# Recognizing a tryptophan and its surroundings: a nanobody against MoaD

A tryptophan is the most distinctive residue of the site considered here, on molybdopterin synthase subunit MoaD from Micromonosporaceae. Its broad indole ring shares the surface with several acidic side chains and a patch of leucine and valines.

Target sequence: MVTVLLSAGWAHRGQRRFVCPEGTVRDIIREFVATYPAYRRRLLDSAGEPLTYYNVYLDGVLVENADRARVWVGSDSTVAIVPPLAGG

Starting nanobody: EVQLVESGGGLVQPGGSLTLSCAASGFTVRDYGMAWYRQAPGKKRELVAGIATSGRTHYDDSVKGRFTISRDNAKNSVYLQMNSLRAEDTAVYYCARARTRREPGPFLVWGQGTLVTVSS

In silico complex, binder last:
């Protein structure tokens, strides 16, 4: 299983850590939203693809937006979703 | 030493089939997420199929229904069965293993690749 980690500012009821099945970064985000639909508008576009305004880190390493569908995430890894800073 | 060695590539006609093999050494394939990627000339290396430690599989939409990833733990190997091959499937195919957080370097550990050419 993979850990999805949200920033504290995006936590609902203080929960920042979530467990998802292994897969590509893209599919992990999509499955996370399927389990927690309250995050859909924040994380996915109308076609169900991850939005590009937030950053994604795999075990502390930035995953480029173009690589989200290409990077296979194994078990015991953390996918961190980090919102944009004010003013970019 | 961790190694991934692909084999089974070759020239095949459209509509044909091939089975690619990935022999692993230095680790047990059961314990890792494994995947196949491909790289066509002038294009980025793209995910084709993945298999999780749980056995759950993932396929790129372009190959869904035509390709099957599988794992043989007794042979410490991963396979890609490719059916109904098309010219756009022509690429070098790479086996990959997910890295652990304890390993340095990039997200995946790569094999050297095997060429698949689909041509009339």
């Amino acid at each position: 299983m993979v850990t999805v980690l949200l920033s504290a500012g995006w936590a609902h009821r203080g929960q920042r850590r979530f467990v998802c099945p292994e897969g590509t970064v893209r599919d992990i985000i999509r499955e996370f939203v399927a389990t927690y639909p309250a995050y859909r508008r924040r994380l996915l576009d109308s076609a169900g693809e991850p939005l590009t305004y937030y950053n994604v880190y795999l075990d502390g390493v930035l995953v480029e937006n173009a690589d989200r569908a290409r990077v296979w995430v194994g078990s015991d890894s953390t996918v961190a979703i980090v919102p944009p800073l004010a003013g970019g | 030493e961790v190694q991934l060695v692909e084999s089974g590539g070759g020239l095949v006609q459209p509509g044909g089939s091939l089975t690619l093999s990935c022999a692993a050494s230095g680790f047990t394939v059961r314990d890792y997420g494994m995947a196949w990627y491909r790289q066509a000339p002038g294009k980025k290396r793209e995910l084709v199929a993945g298999i999780a430690t749980s056995g759950r599989t993932h396929y790129d939409d372009s190959v869904k229904g035509r390709f099957t990833i599988s794992r043989d733990n007794a042979k410490n190997s991963v396979y890609l069965q490719m059916n109904s091959l098309r010219a756009e499937d022509t690429a070098v195919y790479y086996c990959a293993r997910a890295r652990t957080r304890r390993e340095p370097g990039p997200f995946l550990v790569w094999g050297q690749g095997t060429l698949v050419t689909v041509s009339s």

The structures described here are computed rather than measured, as is every verdict on whether an edit strengthens, weakens or preserves binding.

In the starting model, the tryptophan, W72, meets H58 of the binder's CDR2, which also packs against target T24 and hydrogen-bonds to D27. In the same loop, A52 and T53 engage target E22, and R56 forms a salt bridge with target E31. From CDR3, F107 rests on the target's L58, V61, V63 and V71, and R101 lies against its D76. Framework residues Y37 and E46 hold target R70.

Every edit is made in the nanobody, and each variant is compared with the working design, the best one found up to that point.

## Round 1: H58D/A98D

Should H58D/A98D be adopted, the target is predicted to be held far more weakly. Beforehand, binder H58 hydrogen-bonds to target D27, and A98 in CDR3 grazes target W72 and G74. The variant yields no reliable model of the complex. Aspartate at 58 would plausibly repel D27, and at 98 it would put a charge beside the indole, but the two effects cannot be separated. Neither edit is kept.

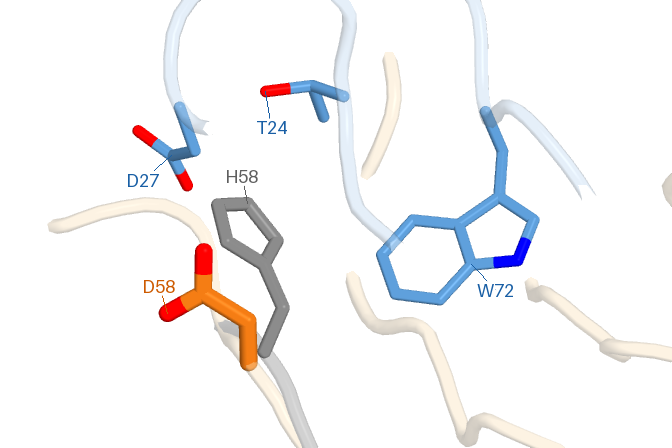
H58D, laid onto the earlier design's pose, with the old side chain gray, the new one orange and target T24, D27 and W72 blue. Each close-up shows one of several predicted models, with close polar atoms joined by dashes; the text counts only contacts that most of the models share.

## Round 2: M34V/A98L

Seemingly, the M34V/A98L variant's predicted affinity is far lower than that of the working design. Binder M34, in CDR1, and A98 both lie at the fringe of target W72, and once they are replaced the nanobody cannot be placed with confidence. Leucine may crowd the target, or valine may disturb the packing that supports CDR1. The starting sequence stays.

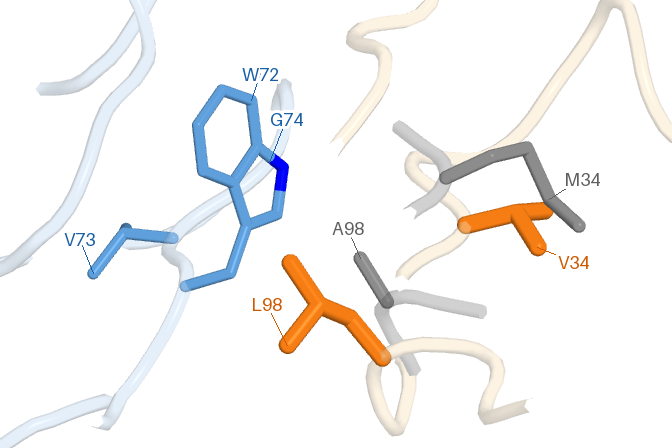
A98L and M34V beside target W72, V73 and G74.

## Round 3: P106E

As modelled, P106E is a non-event for binding. Neither proline nor glutamate at this CDR3 position makes lasting contact with the target, which probably explains why an added negative charge is tolerated against so acidic a site. The edit is not carried forward.

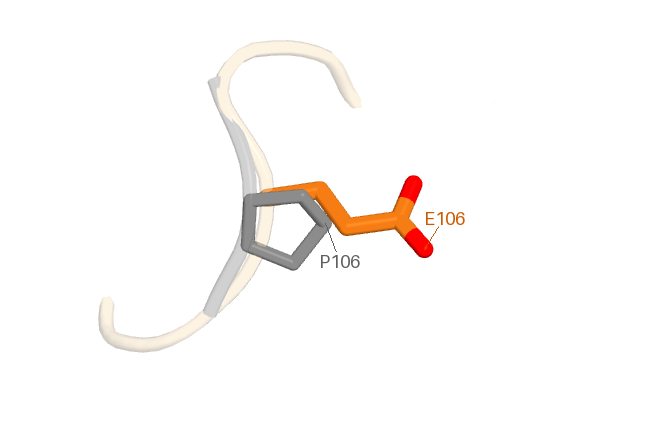
P106E, with no target residue near enough to be drawn.

## Round 4: S54R/A98P

With S54R/A98P adopted, the target is expected to be held more tightly. Binder R54 only brushes target E22, as the serine did, whereas P98 packs against target W72 and G74, which alanine scarcely reached. Elsewhere, binder R101 gains a salt bridge to target D59 and a hydrogen bond to T78, while binder T53 loses its packing against E22.

Proline offers a compact nonpolar ring and restricts the backbone, so it may both fill a gap and settle CDR3. Arginine may contribute longer-range attraction to the acidic surface, however, and the credit belongs to the pair. Both edits enter the working design.

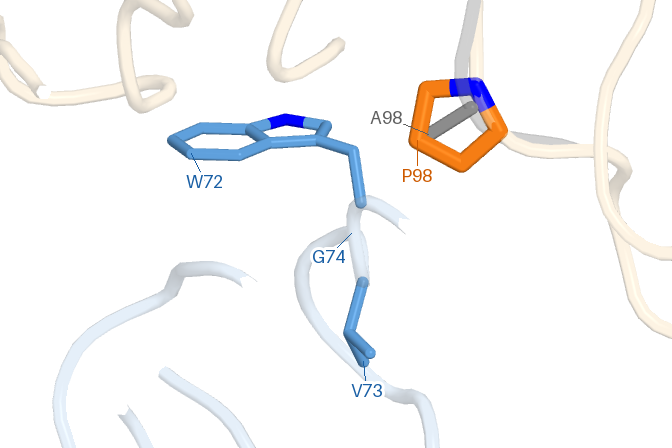
A98P beside target W72, V73 and G74.

## Round 5: A52S/L108E

The computed affinity of the A52S/L108E variant appears much lower than the working design's. Binder A52 had rested against target E22, with L108 at the edge of target W72, and the variant has no dependable bound arrangement. Both edits make a nonpolar side chain polar, perhaps raising the cost of shedding water, and either could be responsible. Both are discarded.

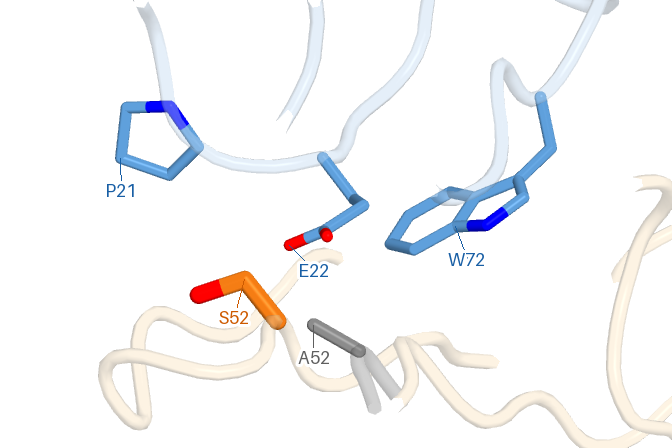
A52S with target P21, E22 and W72.

## Round 6: P98W

On the computed evidence, P98W is a large loss for binding. Proline fits against target W72 and G74, whereas tryptophan leaves no trustworthy complex to inspect. The likely difficulty is bulk, since this position lies close to the target's backbone, and losing proline's restraint on the loop may add to it. P98 is retained.

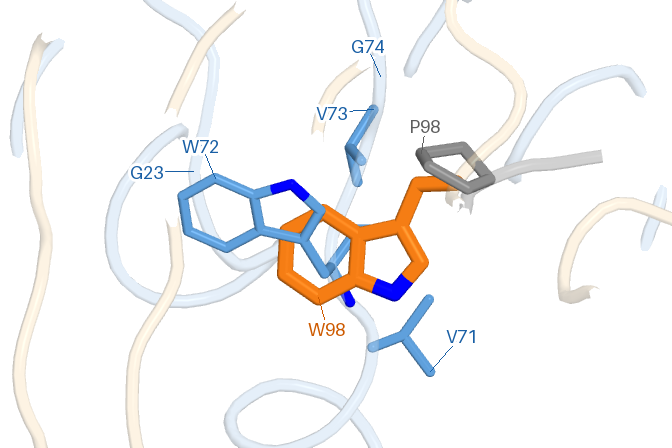
P98W, laid onto the earlier design's pose, with target G23, V71, W72, V73 and G74.

## Round 7: A52V/F107Y

Should A52V/F107Y be adopted, a far weaker hold on the target is predicted. The edits add branching where binder A52 meets target E22, and a hydroxyl where F107 meets the target's leucine and valine patch. No convincing pose results. Crowding at the first position and burial of a polar group at the second are both plausible, and the pair is dropped without separating them.

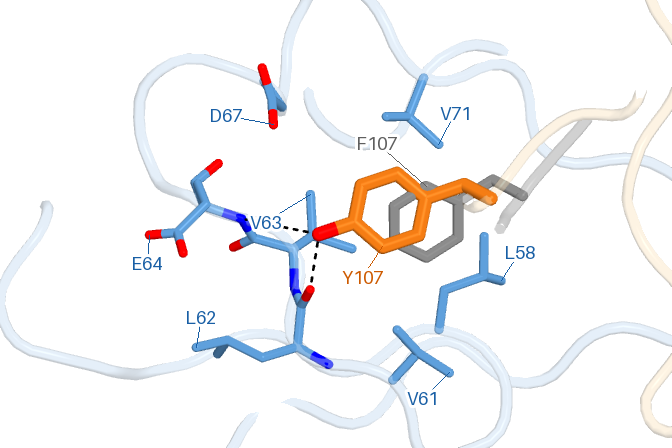
F107Y among target residues including L58, V61, V63 and V71.

## Round 8: G50Y

The G50Y variant seems to have a much lower modelled affinity than the working design. Binder G50 lies just within reach of target W72, and with tyrosine there the binding geometry becomes uncertain. A glycine beside an aromatic ring can look like an unfilled space, but here the absence of a side chain may be what lets the indole approach. Glycine stays.

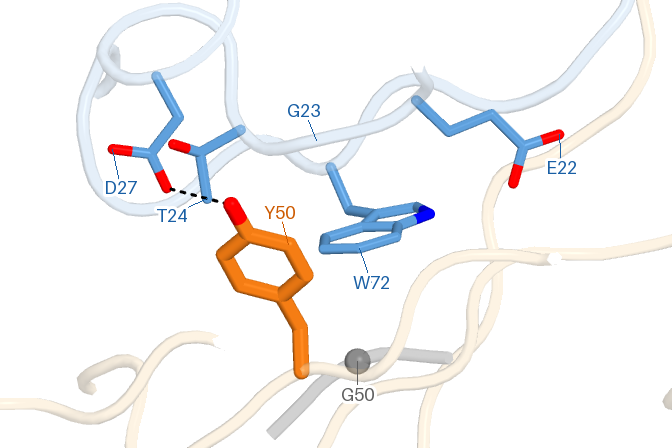
G50Y with target E22, G23, T24, D27 and W72.

## Round 9: F107D

Judged by the prediction, F107D is a heavy loss for binding. The binder's phenyl ring covers target L58, V61, V63 and V71, and the aspartate variant cannot be reliably positioned. A short carboxylate would cover less of this hydrocarbon surface and find no partner there to replace its water, which suggests that the nonpolar contact is an anchor. F107 is kept.

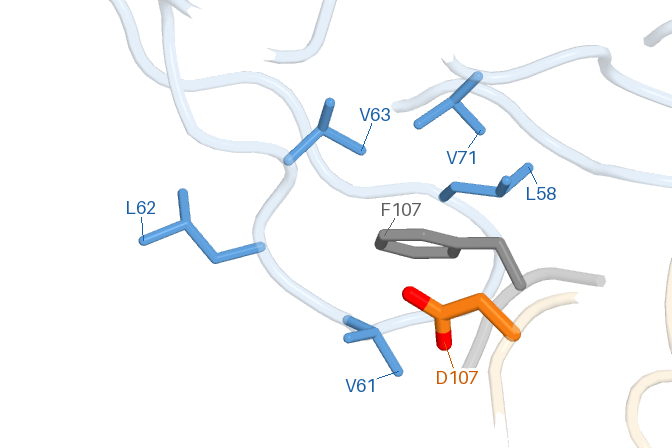
F107D, laid onto the earlier design's pose, with target L58, V61, L62, V63 and V71.

## Round 10: T53V

If T53V is adopted, the target is expected to be held more weakly. Binder T53 hydrogen-bonds to target E22 through both backbone and side chain. Valine, similar in shape but without a hydroxyl, keeps the backbone bond and replaces the other with simple packing. Binder R101 also loses its links to target D59 and T78. The carboxylate of E22 appears better served by a hydrogen-bond donor than by a methyl group, and threonine remains.

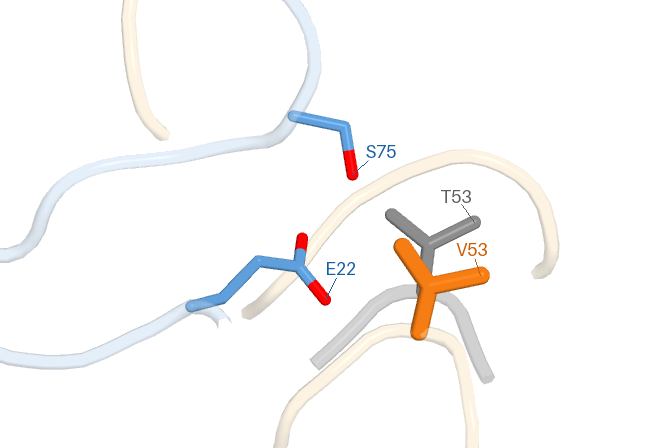
T53V with target E22 and S75.

## Round 11: H58K

Seemingly, the H58K variant's computed affinity is higher than the working design's. Histidine offers target D27 a hydrogen bond, while lysine forms a salt bridge with it, packs against it and preserves the contact with target W72. Lysine probably suits the position because its methylene chain can lie along the indole while its charged tip reaches the acid. H58K joins the working design.

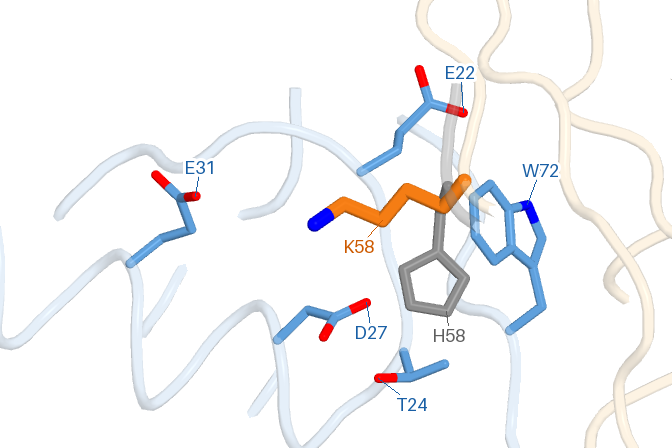
H58K with target E22, T24, D27, E31 and W72.

## Round 12: T53L/K58V

As computed, T53L/K58V is a large loss for binding. Binder L53 retains only the backbone hydrogen bond to target E22, and V58 touches target W72 but no longer engages D27. A new hydrogen bond from binder R56 to the E22 backbone evidently does not compensate. Removing polar partners from the target's acids is the likely cause, although each edit's share is unknown. Neither is kept.

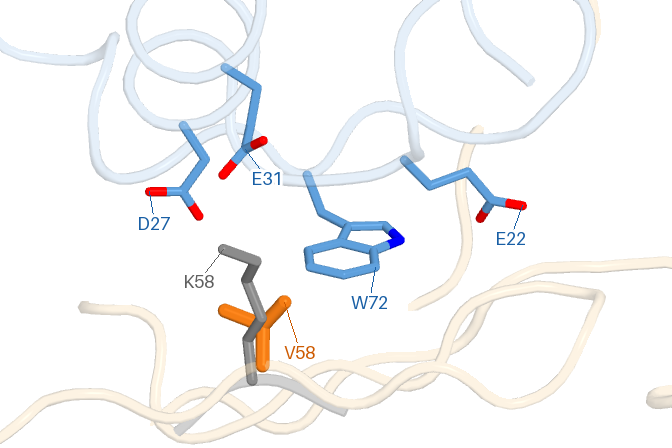
K58V with target E22, D27, E31 and W72.

## Round 13: R54K

Should R54K be adopted, the target is predicted to be held about equally tightly. Lysine, like arginine, only skims target E22, so the shape of the cation seems unimportant. Because both are positive, the exchange does not test whether charge matters here. The working design keeps R54.

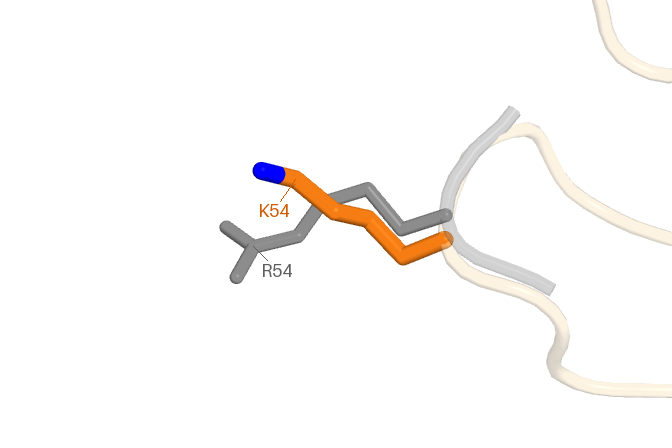
R54K, with no target residue close enough to appear.

## Round 14: K58Y

The K58Y variant's modelled affinity appears lower than that of the working design. Tyrosine still packs against target W72, but the salt bridge and packing with D27 disappear, as does the bridge from binder R101 to target D59. Histidine, lysine, valine and tyrosine all reach the indole from this position, so engagement of D27 is probably what distinguishes them. Lysine stays.

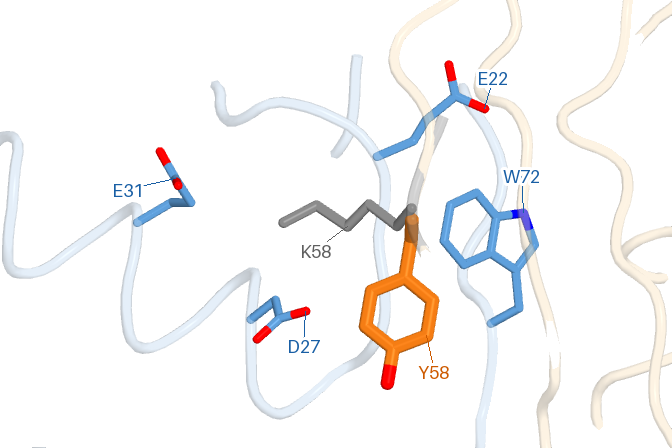
K58Y with target E22, D27, E31 and W72.

## Round 15: A52M

By the prediction, A52M is a major loss for binding. Methionine keeps alanine's contact with target E22 and extends to W72, against which binder L47 now packs as well. These added contacts do not explain the result. A tight space at position 52 would fit this outcome, and would be compatible with the paired serine and valine edits, but it remains a conjecture. Alanine is retained.

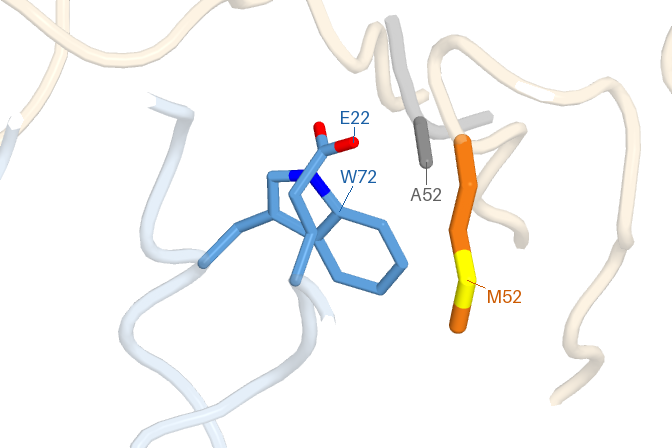
A52M with target E22 and W72.

## Round 16: P98R

With P98R adopted, the target is expected to be held far more weakly. Proline's fit against target W72 and G74 gives way to a complex that cannot be modelled with confidence. Aspartate, leucine, tryptophan and arginine at 98 have now all accompanied large predicted losses, the first two alongside other edits. The position seems to have room only for a compact residue, and P98 stays.

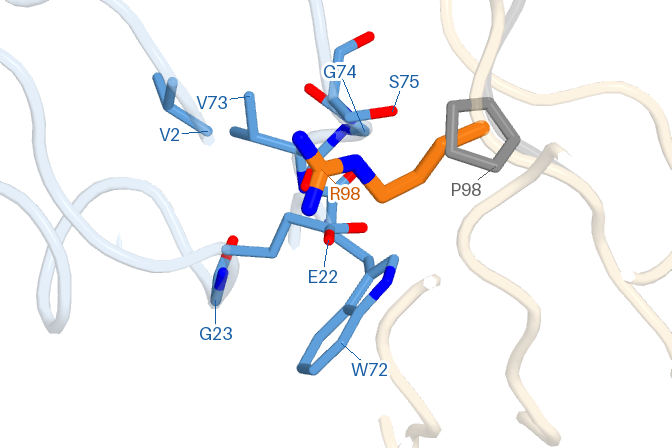
P98R, laid onto the earlier design's pose, with target residues including E22, W72, V73 and G74.

## Round 17: A35I

Seemingly, the A35I variant has a higher predicted affinity than the working design. Both alanine and isoleucine pack against target W72 from this CDR1 position, and the larger side chain may cover the ring more fully. The surroundings also adjust: the backbone of binder R45 gains a hydrogen bond to target R70, while binder Y37 loses its bond to the W72 backbone and P98 no longer packs against that residue. The benefit may thus come partly from a shift in seating. A35I is carried forward.

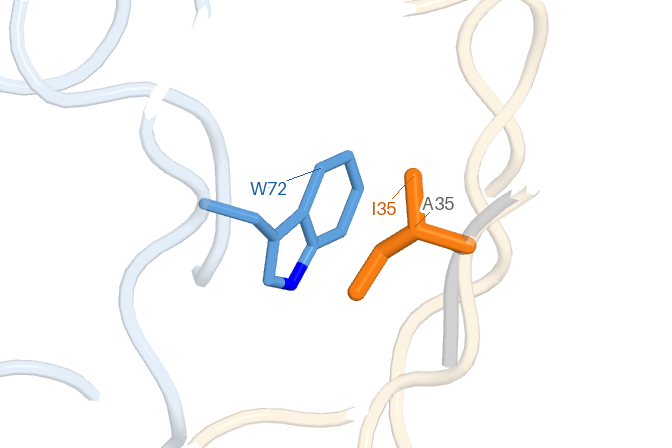
A35I beside target W72.

## Round 18: G33A/I35A

On the computed evidence, G33A/I35A is a loss for binding. Binder A33 packs against target E22 and W72, which glycine hardly reached. With alanine back at 35, binder Y37 and P98 recover their contacts with W72, and the backbone of binder M34 bonds to it too, but R101 loses its salt bridge to target D59. Giving up the isoleucine could account for the decline, so G33A cannot be blamed on its own. Neither edit is kept.

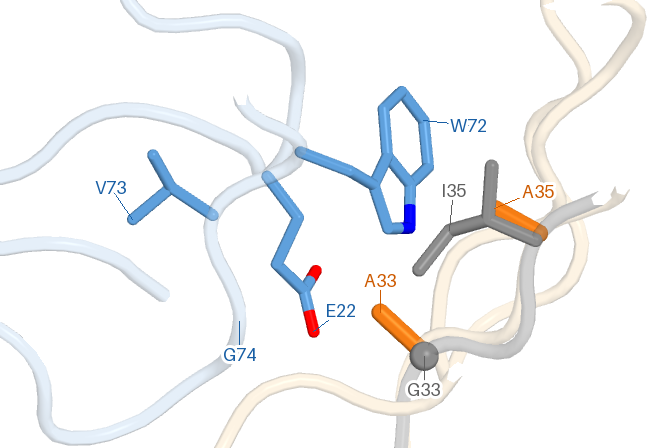
G33A and I35A with target E22, W72, V73 and G74.

## Round 19: R56L

Should R56L be adopted, the predicted hold on the target is weaker. Binder R56 lies against target P21 and forms a salt bridge with E31, whereas leucine makes no persistent contact. Binder K58 also loses its packing against target T24. Leucine presumably lacks both the reach and the charge that this position uses, and R56 remains.

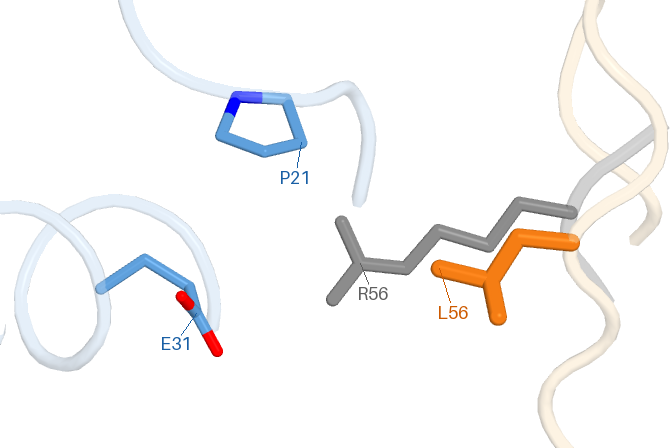
R56L with target P21 and E31.

## The final design and what the target asks of a binder

The best design overall is the one from round 17. It carries A35I/S54R/H58K/A98P, has a confidently modelled interface and is predicted to bind far better than the starting nanobody.

Final sequence: EVQLVESGGGLVQPGGSLTLSCAASGFTVRDYGMIWYRQAPGKKRELVAGIATRGRTKYDDSVKGRFTISRDNAKNSVYLQMNSLRAEDTAVYYCARPRTRREPGPFLVWGQGTLVTVSS

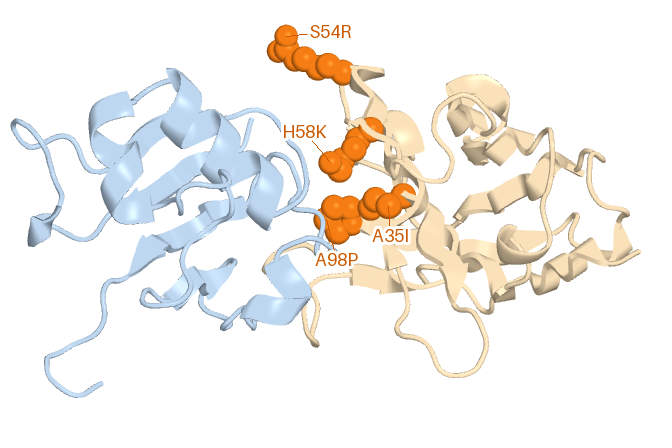
The whole final complex, with the target pale blue, the binder pale orange and the side chains that differ from the start as orange spheres.

Around target W72 and G74, the predictions favor closely fitted nonpolar side chains: isoleucine at binder position 35 and a compact residue at 98, where proline's benefit is seen only together with S54R. They favor keeping G50 and A52 small. The target's L58, V61, V63 and V71 are best served, among the residues tried, by phenylalanine at 107. Framework Y37 and the R45 backbone hold target R70, though neither is tested by an edit.

For the target's acids, the predictions favor specific polar partners: threonine at binder position 53 for E22, arginine at 56 for E31 and lysine at 58 for D27. The bridge from binder R101 to target D59 may also matter, since it is missing from several variants predicted to bind more weakly. Position 54 accepts lysine or arginine, and 106 tolerates glutamate.

The edits they discourage are bulk at 50, 52 or 98, an acid at 107, and hydrophobic or uncharged replacements for T53, R56 and K58 that leave the target's carboxylates without their partners. Extra contact with W72 is not enough by itself to improve predicted binding.